The target is a DUF2185 domain-containing protein from Sphingobacterium, possibly represented here by a single domain. Its sequence is: MELINYFSDANEAVLTTSFVLNKTDQITRVYHHLEDGMWEFISDRAVEESDYKVISMEEILNTDEELLSLSDMERGFFAYRKEPNGTFEIKPSIL

Its binding site spans several strands, adjoining loops and a helical position, and mixes acidic side chains with aromatic and aliphatic ones. The binders are a ranked series of variants of this nanobody (VHH): QVQLQESGGGLVQPGGSLRLSCAASGFLFRIQTYSWVRQAPGEGREWVSSINKAVGYTMYDDSVKGRFTIARDNVKNTLYLLMDSLKSDDTAVYYCTTRIPSDEPYGYSHVWGQGTQVTVSS

Backbone model:
């Protein structure tokens, strides 16, 4: 199976930060938002509005193989890991 | 805390146009995305459109693509939904909503406006 076949659309737009893209930060939180289905891949760093970026699902998946483990995560859930390269723990994001 | 208030709904004929507004107030710094959601009588809530605050990326449900436009005025902190070519199927209460970080640093909670009625009938 191709890596992208675990996610519905390789060209799907996803949200991330410049710090993730320039490899200053590692991805520690992944959200699959309930209302619009947007995927968000971010680090623990507090960021400003100008730090957000939109890229393709394919591009973000190429940054970290562990992200493939999240392909079945449904809307309304997020994944967190304490350490880069660690295993994600999945929780509901809506209370 | 964040408050949202919709306005601009009304009665319009098929093929008509309407502009909805959503005034946002309070501590808006952490908001990332604003959305329009609608609910027809006796039905569940249906997502219509979203806009990312920082990047300005927009998304639309297939049923409204090419007819509706979401926009945001950063100076006025107002979200708009420009609705063209309205159909009877668009009749609903329209809500603006946003997600904000909850007291749990990993979670979100939602803020909803009170809604504004749009009725499309001949």
């Amino acid at each position: 199976m191709e890596l992208i076949n675990y996610f519905s659309d390789a060209n799907e737009a996803v949200l991330t930060t410049s710090f993730v893209l320039n490899k200053t930060d590692q991805i520690t939180r992944v959200y699959h938002h309930l209302e619009d289905g947007m995927w968000e891949f971010i680090s623990d760093r507090a960021v400003e509005e100008s730090d957000y970026k939109v890229i393709s699902m394919e591009e973000i998946l190429n940054t970290d193989e562990e992200l493939l483990s999240l392909s079945d995560m449904e809307r309304g859930f997020f994944a967190y890991r304490k350490e880069p390269n660690g295993t994600f723990e999945i929780k509901p994001s809506i209370l | 805390q964040v408050q949202l208030q919709e306005s601009g709904g009304g009665l319009v004929q098929p093929g008509g146009s309407l502009r909805l507004s959503c005034a946002a107030s309070g501590f808006l710094f952490r908001i990332q995305t604003y959305s329009w959601v609608r609910q027809a009588p006796g039905e569940g809530r249906e997502w219509v459109s979203s806009i990312n605050k920082a990047v300005g990326y927009t998304m639309y449900d297939d049923s409204v693509k090419g007819r509706f436009t979401i926009a945001r005025d950063n100076v006025k902190n107002t979200l708009y939904l420009l609705m063209d070519s309205l159909k009877s199927d668009d009749t609903a209460v329209y809500y603006c909503t946003t997600r904000i970080p909850s007291d749990e640093p990993y979670g979100y909670s939602h803020v909803w406006g009170q809604g504004t009625q749009v009725t499309v009938s001949s």

Numbering is sequential along each chain and follows no antibody scheme. Initially, the binder's CDR2 faces target residues including Asp36, Met38, Glu49 and Tyr52, while CDR3 reaches target Tyr31, His33, Glu35, Phe78 and the C-terminal tail. However plausible, the structures and binding effects described here are computed and have not been measured.

The first step, p.Lys53Leu in CDR2, leaves predicted affinity about the same. Leucine forfeits the salt bridge to target Glu49, and some CDR3 contacts with the tail also lapse, so the charge pair appears dispensable. The starting design remains the baseline.

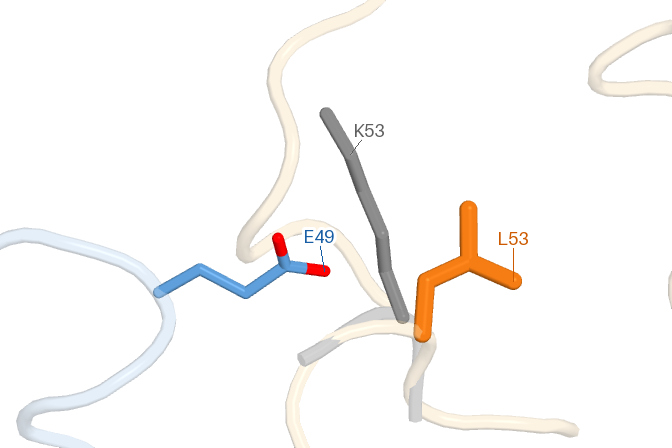
The binder's p.Lys53Leu beside target Glu49, with the old side chain gray, the new one orange and target residues blue. Throughout, dashed lines are the polar contacts of just the one model drawn; the text counts only contacts that most of the models share.

With p.Gln32Arg in CDR1, predicted affinity falls. Glutamine rests against target Tyr52 and hydrogen-bonds to it, whereas the arginine variant cannot be placed reliably. The added charge may be unsuitable, but there are no dependable contacts to confirm this.

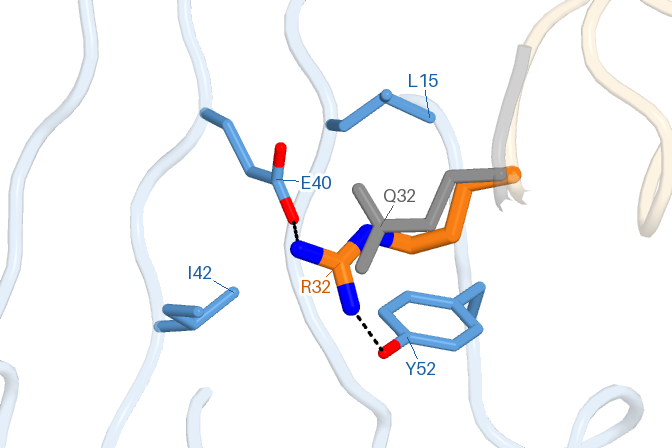
The replacement p.Gln32Arg among target Leu15, Glu40, Ile42 and Tyr52.

The CDR2 replacement p.Ser50Asp makes predicted affinity fall sharply. Serine hydrogen-bonds to target Asp36, and aspartate would bring a negative charge beside that carboxylate. Repulsion is a likely cause, although the variant's binding geometry is uncertain.

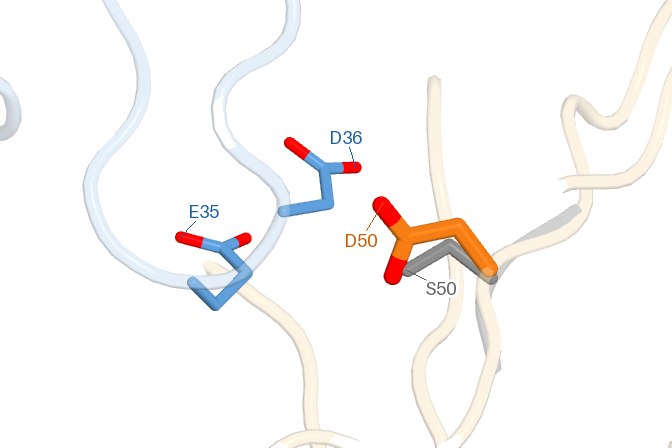
The p.Ser50Asp variant laid onto the baseline pose, with target Glu35 and Asp36.

For p.Asn52His, also in CDR2, predicted affinity rises sharply. Asparagine only grazes target Leu15, whereas histidine lies against both Leu15 and Tyr52, probably filling the space better with its flat ring. Binder Gln32 loses its hold on target Tyr52, while binder Tyr108 gains hydrogen bonds to target Glu40 and the Leu95 backbone. This variant becomes the baseline.

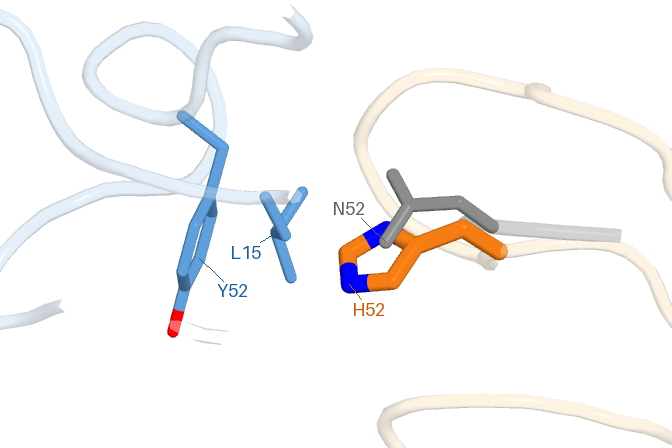
The replacement p.Asn52His with target Leu15 and Tyr52.

On that background, p.Ala54Ser in CDR2 lowers predicted affinity. Serine keeps alanine's contact with target Glu49 and adds a hydrogen bond to its backbone, but binder Tyr108 loses its bond to target Glu40. The new bond may not repay the cost of removing water from the hydroxyl.

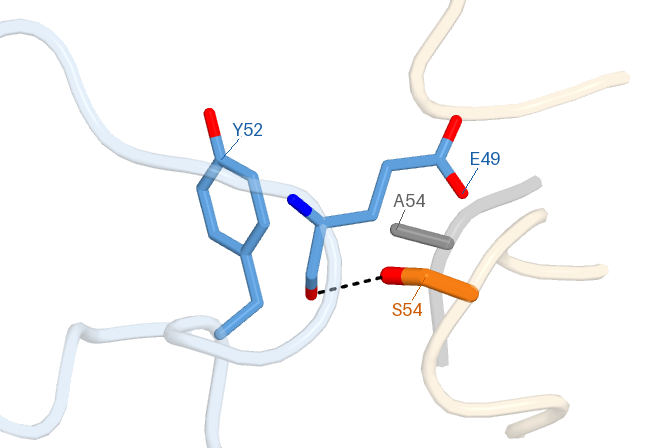
The replacement p.Ala54Ser near target Glu49 and Tyr52.

In CDR3, p.Arg99Asn brings a fall in predicted affinity. Arginine hydrogen-bonds to target His33 and forms salt bridges with Glu35 and Asp36. The short, neutral asparagine scarcely reaches His33, suggesting that this acidic loop calls for length and positive charge.

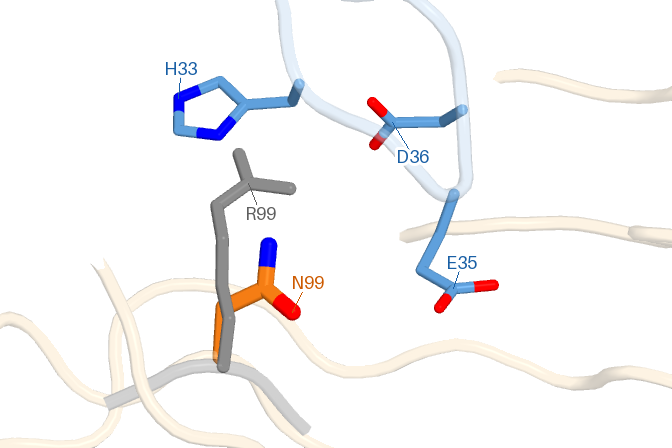
The replacement p.Arg99Asn with target His33, Glu35 and Asp36.

When CDR2 carries p.Tyr57Ile, predicted affinity falls. Tyrosine covers target Ala13, Met38 and Val54, of which isoleucine retains only Val54, and binder Arg99 also loses part of its contact with the acidic loop. A branched aliphatic group seems too compact to span this nonpolar patch.

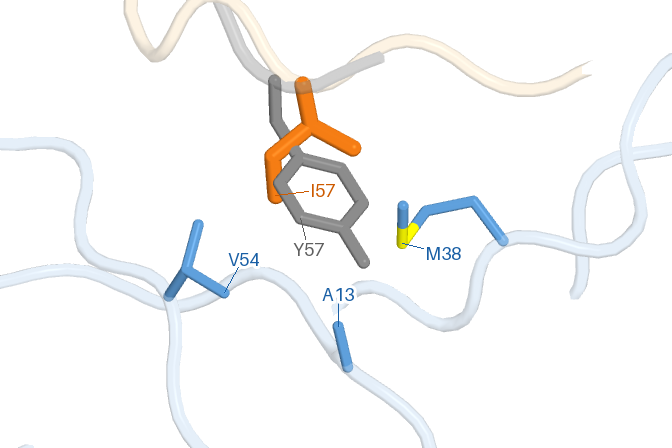
The replacement p.Tyr57Ile against target Ala13, Met38 and Val54.

The next step, p.Gln32Tyr in CDR1, makes little difference to predicted affinity. Glutamine in this baseline hydrogen-bonds to target Glu40, while tyrosine finds no stable partner. Changes elsewhere may compensate: binder Arg30 pairs with target Glu49, and binder His52 shifts from target Leu15 and Tyr52 to Asp36 and Met38.

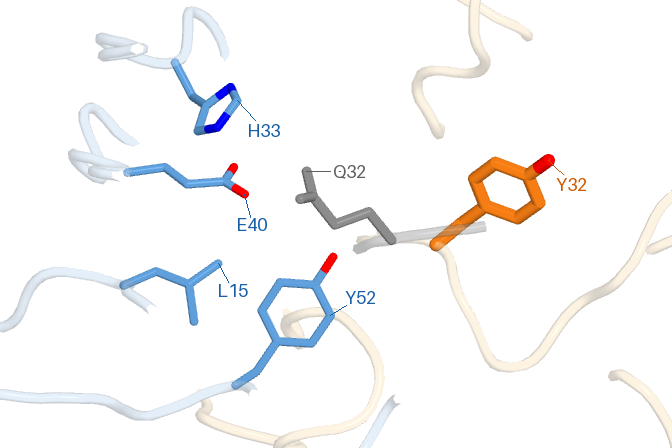
The replacement p.Gln32Tyr among target Leu15, His33, Glu40 and Tyr52.

With p.Gly107Leu in CDR3, predicted affinity rises. Glycine offers only marginal contact, whereas leucine settles against target Phe78, Ser93 and Leu95. Burying this largely nonpolar surface plausibly outweighs the accompanying losses, which include the salt bridge from binder Arg99 to target Asp36. Leu107 joins His52 in the baseline.

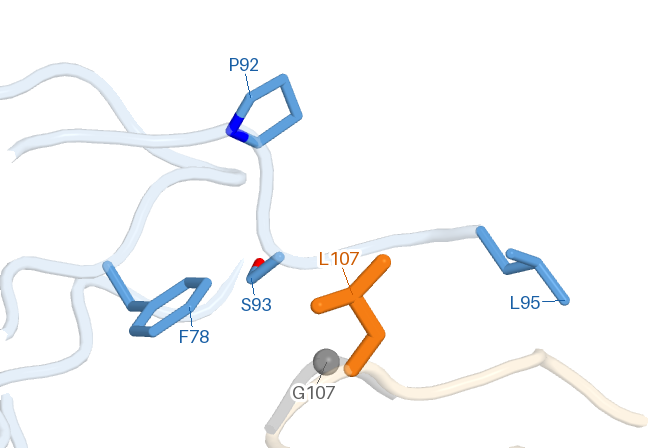
The replacement p.Gly107Leu with target Phe78, Pro92, Ser93 and Leu95.

After p.Ala54Tyr in CDR2, predicted affinity holds steady. The ring keeps contact with target Glu49 and reaches Tyr52, but binder Gln32 and His52 disengage from that tyrosine, and binder Lys53 loses its salt bridge. Gains and losses appear to cancel, and alanine stays.

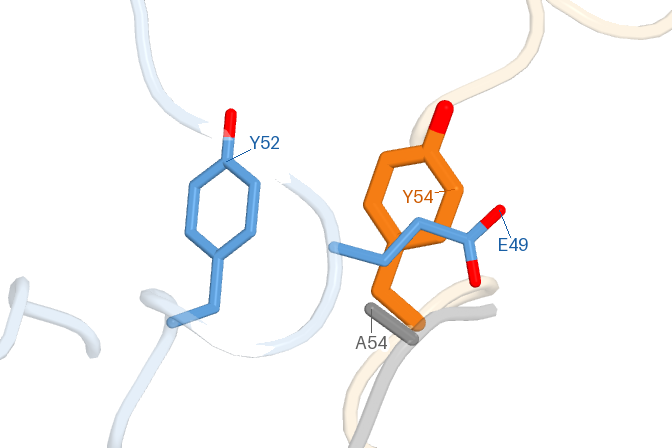
The replacement p.Ala54Tyr near target Glu49 and Tyr52.

The CDR3 replacement p.Tyr108Gly produces a steep fall in predicted affinity. Tyrosine leans on target Tyr31 while its backbone hydrogen-bonds to those of Ser93 and Leu95. No reliable arrangement emerges for the variant, but glycine removes the ring and may leave the loop too flexible to pair with the tail.

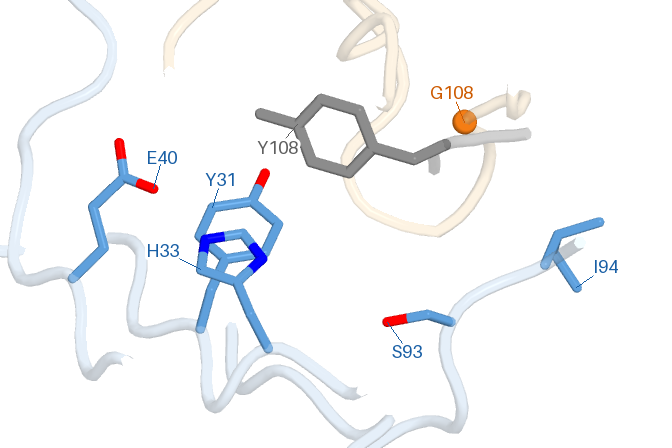
The replacement p.Tyr108Gly among target Tyr31, His33, Glu40, Ser93 and Ile94.

With p.Tyr57Phe in CDR2, predicted affinity is essentially unchanged, and the baseline stands. Phenylalanine covers target Ala13, Met38 and Val54 just as tyrosine does. Read alongside the isoleucine result, this suggests that the ring matters and the hydroxyl contributes little.

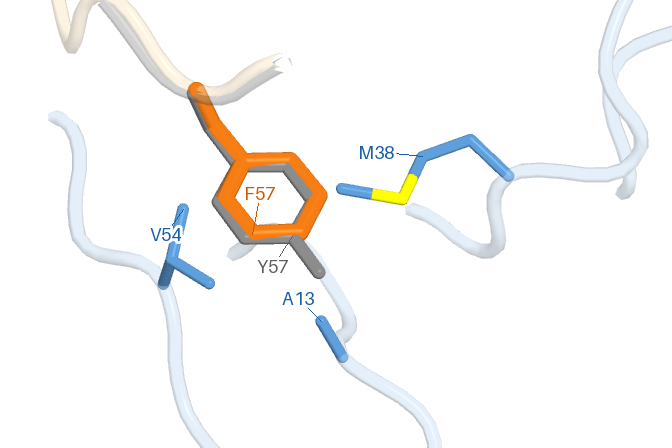
The replacement p.Tyr57Phe against target Ala13, Met38 and Val54.

Introducing p.Arg99Lys into CDR3 leaves predicted affinity level. Lysine preserves the hydrogen bond to target His33 and the salt bridge with Glu35, both of which asparagine lacks. Either long, positive side chain seems adequate, and the baseline keeps arginine.

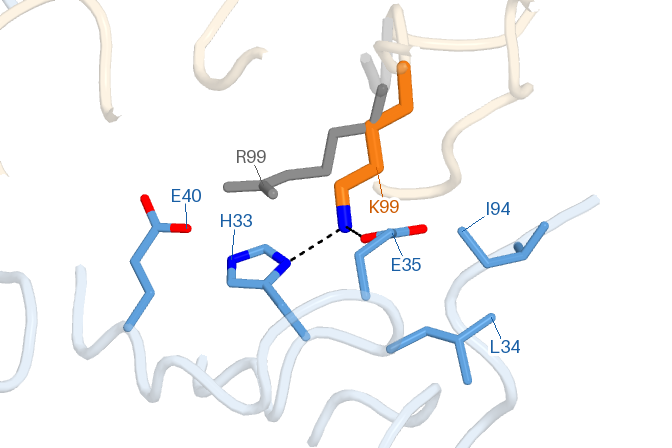
The replacement p.Arg99Lys with target His33, Leu34, Glu35, Glu40 and Ile94.

For p.His52Val in CDR2, predicted affinity falls. Valine touches target Met38 in place of Leu15 and Tyr52, and binder Val55 also parts from target Tyr52. Like asparagine, it appears unable to occupy the space that the histidine ring fills, despite being more hydrophobic.

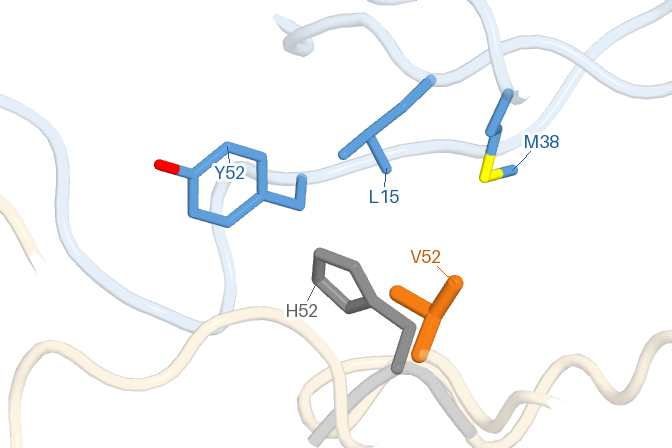
The replacement p.His52Val with target Leu15, Met38 and Tyr52.

The step p.Tyr108Trp in CDR3 has no clear effect on predicted affinity and is not carried forward. Tryptophan maintains both the contact with target Tyr31 and the backbone pairing with Ser93 and Leu95. A larger aromatic group thus seems able to supply what glycine cannot.

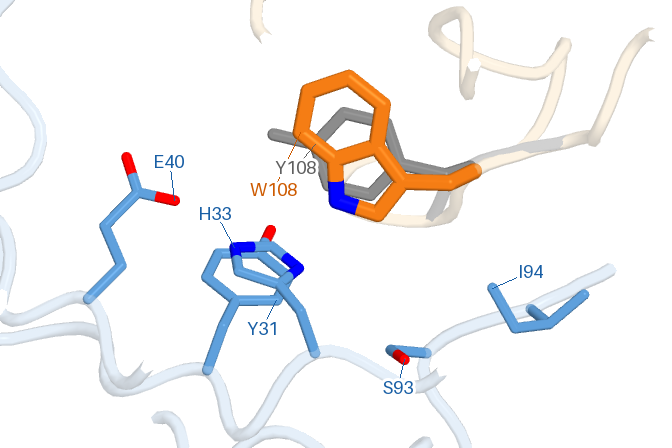
The replacement p.Tyr108Trp among target Tyr31, His33, Glu40, Ser93 and Ile94.

When p.Val55Thr enters CDR2, predicted affinity rises. Threonine resembles valine in shape and meets the same target residues, Tyr52 and Val54. Binder Tyr108 regains contact with target His33, while binder Gln32 loses its bond to target Tyr52. These shifts do not clearly explain the gain, though a hydroxyl might suit a partly exposed position. Thr55 is added to the baseline.

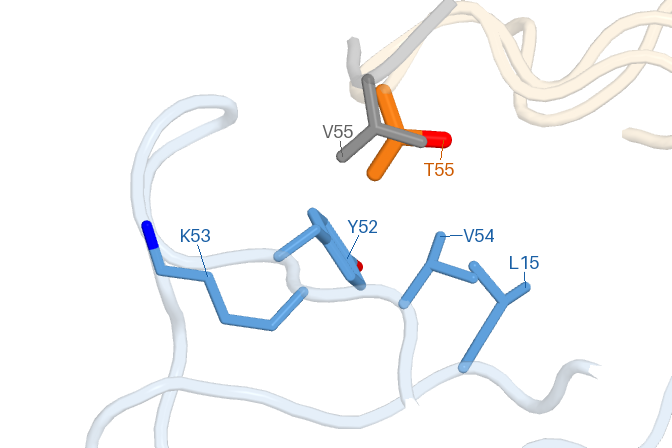
The replacement p.Val55Thr near target Leu15, Tyr52, Lys53 and Val54.

Following p.Tyr106His in CDR3, predicted affinity stays much the same. Histidine retains the packing against target Arg29, Phe78 and Tyr80 and the backbone hydrogen bond to Tyr31. An additional bond to Arg29 brings no evident benefit, and the baseline keeps tyrosine.

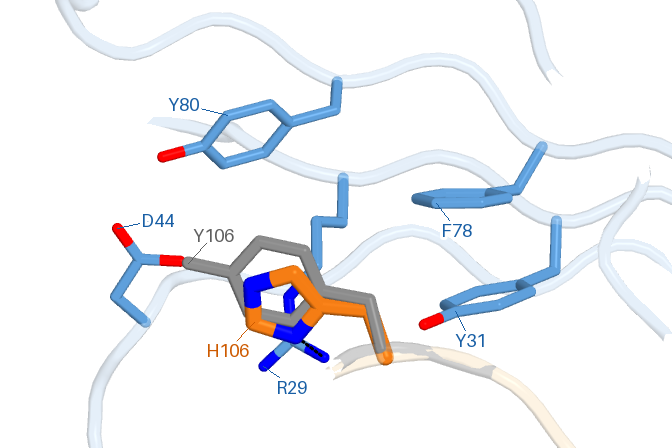
The replacement p.Tyr106His with target Arg29, Tyr31, Asp44, Phe78 and Tyr80.

With p.Ser102Tyr in CDR3, predicted affinity falls. Both side chains touch target Leu95, but binder Glu104 loses its own contact there, perhaps displaced by the ring. Since polar interactions are gained elsewhere, the contacts alone do not account for the decline.

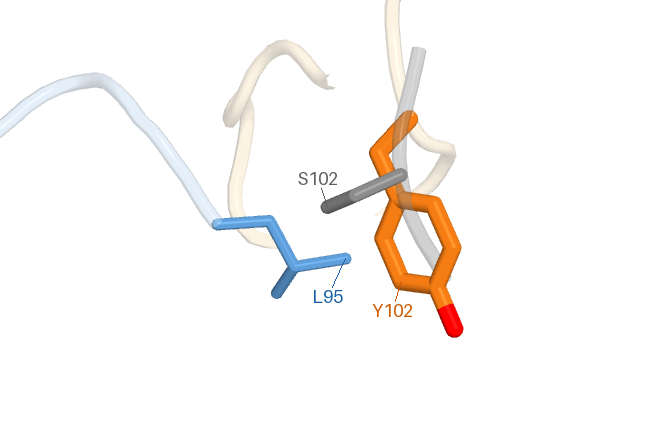
The replacement p.Ser102Tyr beside target Leu95.

The best design of the series is p.Asn52His+p.Val55Thr+p.Gly107Leu, with a confidently modelled interface and a predicted affinity far above that of the start. Its sequence is: QVQLQESGGGLVQPGGSLRLSCAASGFLFRIQTYSWVRQAPGEGREWVSSIHKATGYTMYDDSVKGRFTIARDNVKNTLYLLMDSLKSDDTAVYYCTTRIPSDEPYLYSHVWGQGTQVTVSS

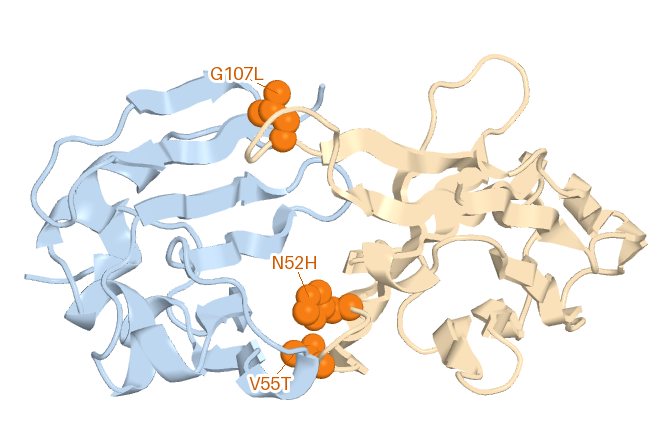
The whole final complex, with the target pale blue, the binder pale orange and the side chains of p.Asn52His+p.Val55Thr+p.Gly107Leu as orange spheres.

Taken together, the predictions favor a binder that covers the target's nonpolar patches with side chains broad enough to span them. In CDR2, this means histidine at position 52 against target Leu15 and Tyr52, and tyrosine or phenylalanine at 57 over target Ala13, Met38 and Val54, with threonine preferred to valine at binder position 55. In CDR3, it means leucine at 107 against target Phe78 and Leu95, and tyrosine or tryptophan at 108, where the backbone pairs with the target's tail. Tyrosine and histidine serve comparably at binder position 106.

Opposite the target's acidic Glu35 and Asp36, the predictions favor a small, neutral hydrogen-bond donor, serine, at binder position 50 and arginine or lysine at 99. They count most heavily against aspartate at 50 and glycine at 108, and also disfavor arginine at 32, asparagine or valine at 52, serine at 54, isoleucine at 57, asparagine at 99 and tyrosine at 102. An extra hydrogen bond does not by itself raise predicted affinity at this site, where matching shape and charge appears to be the better guide.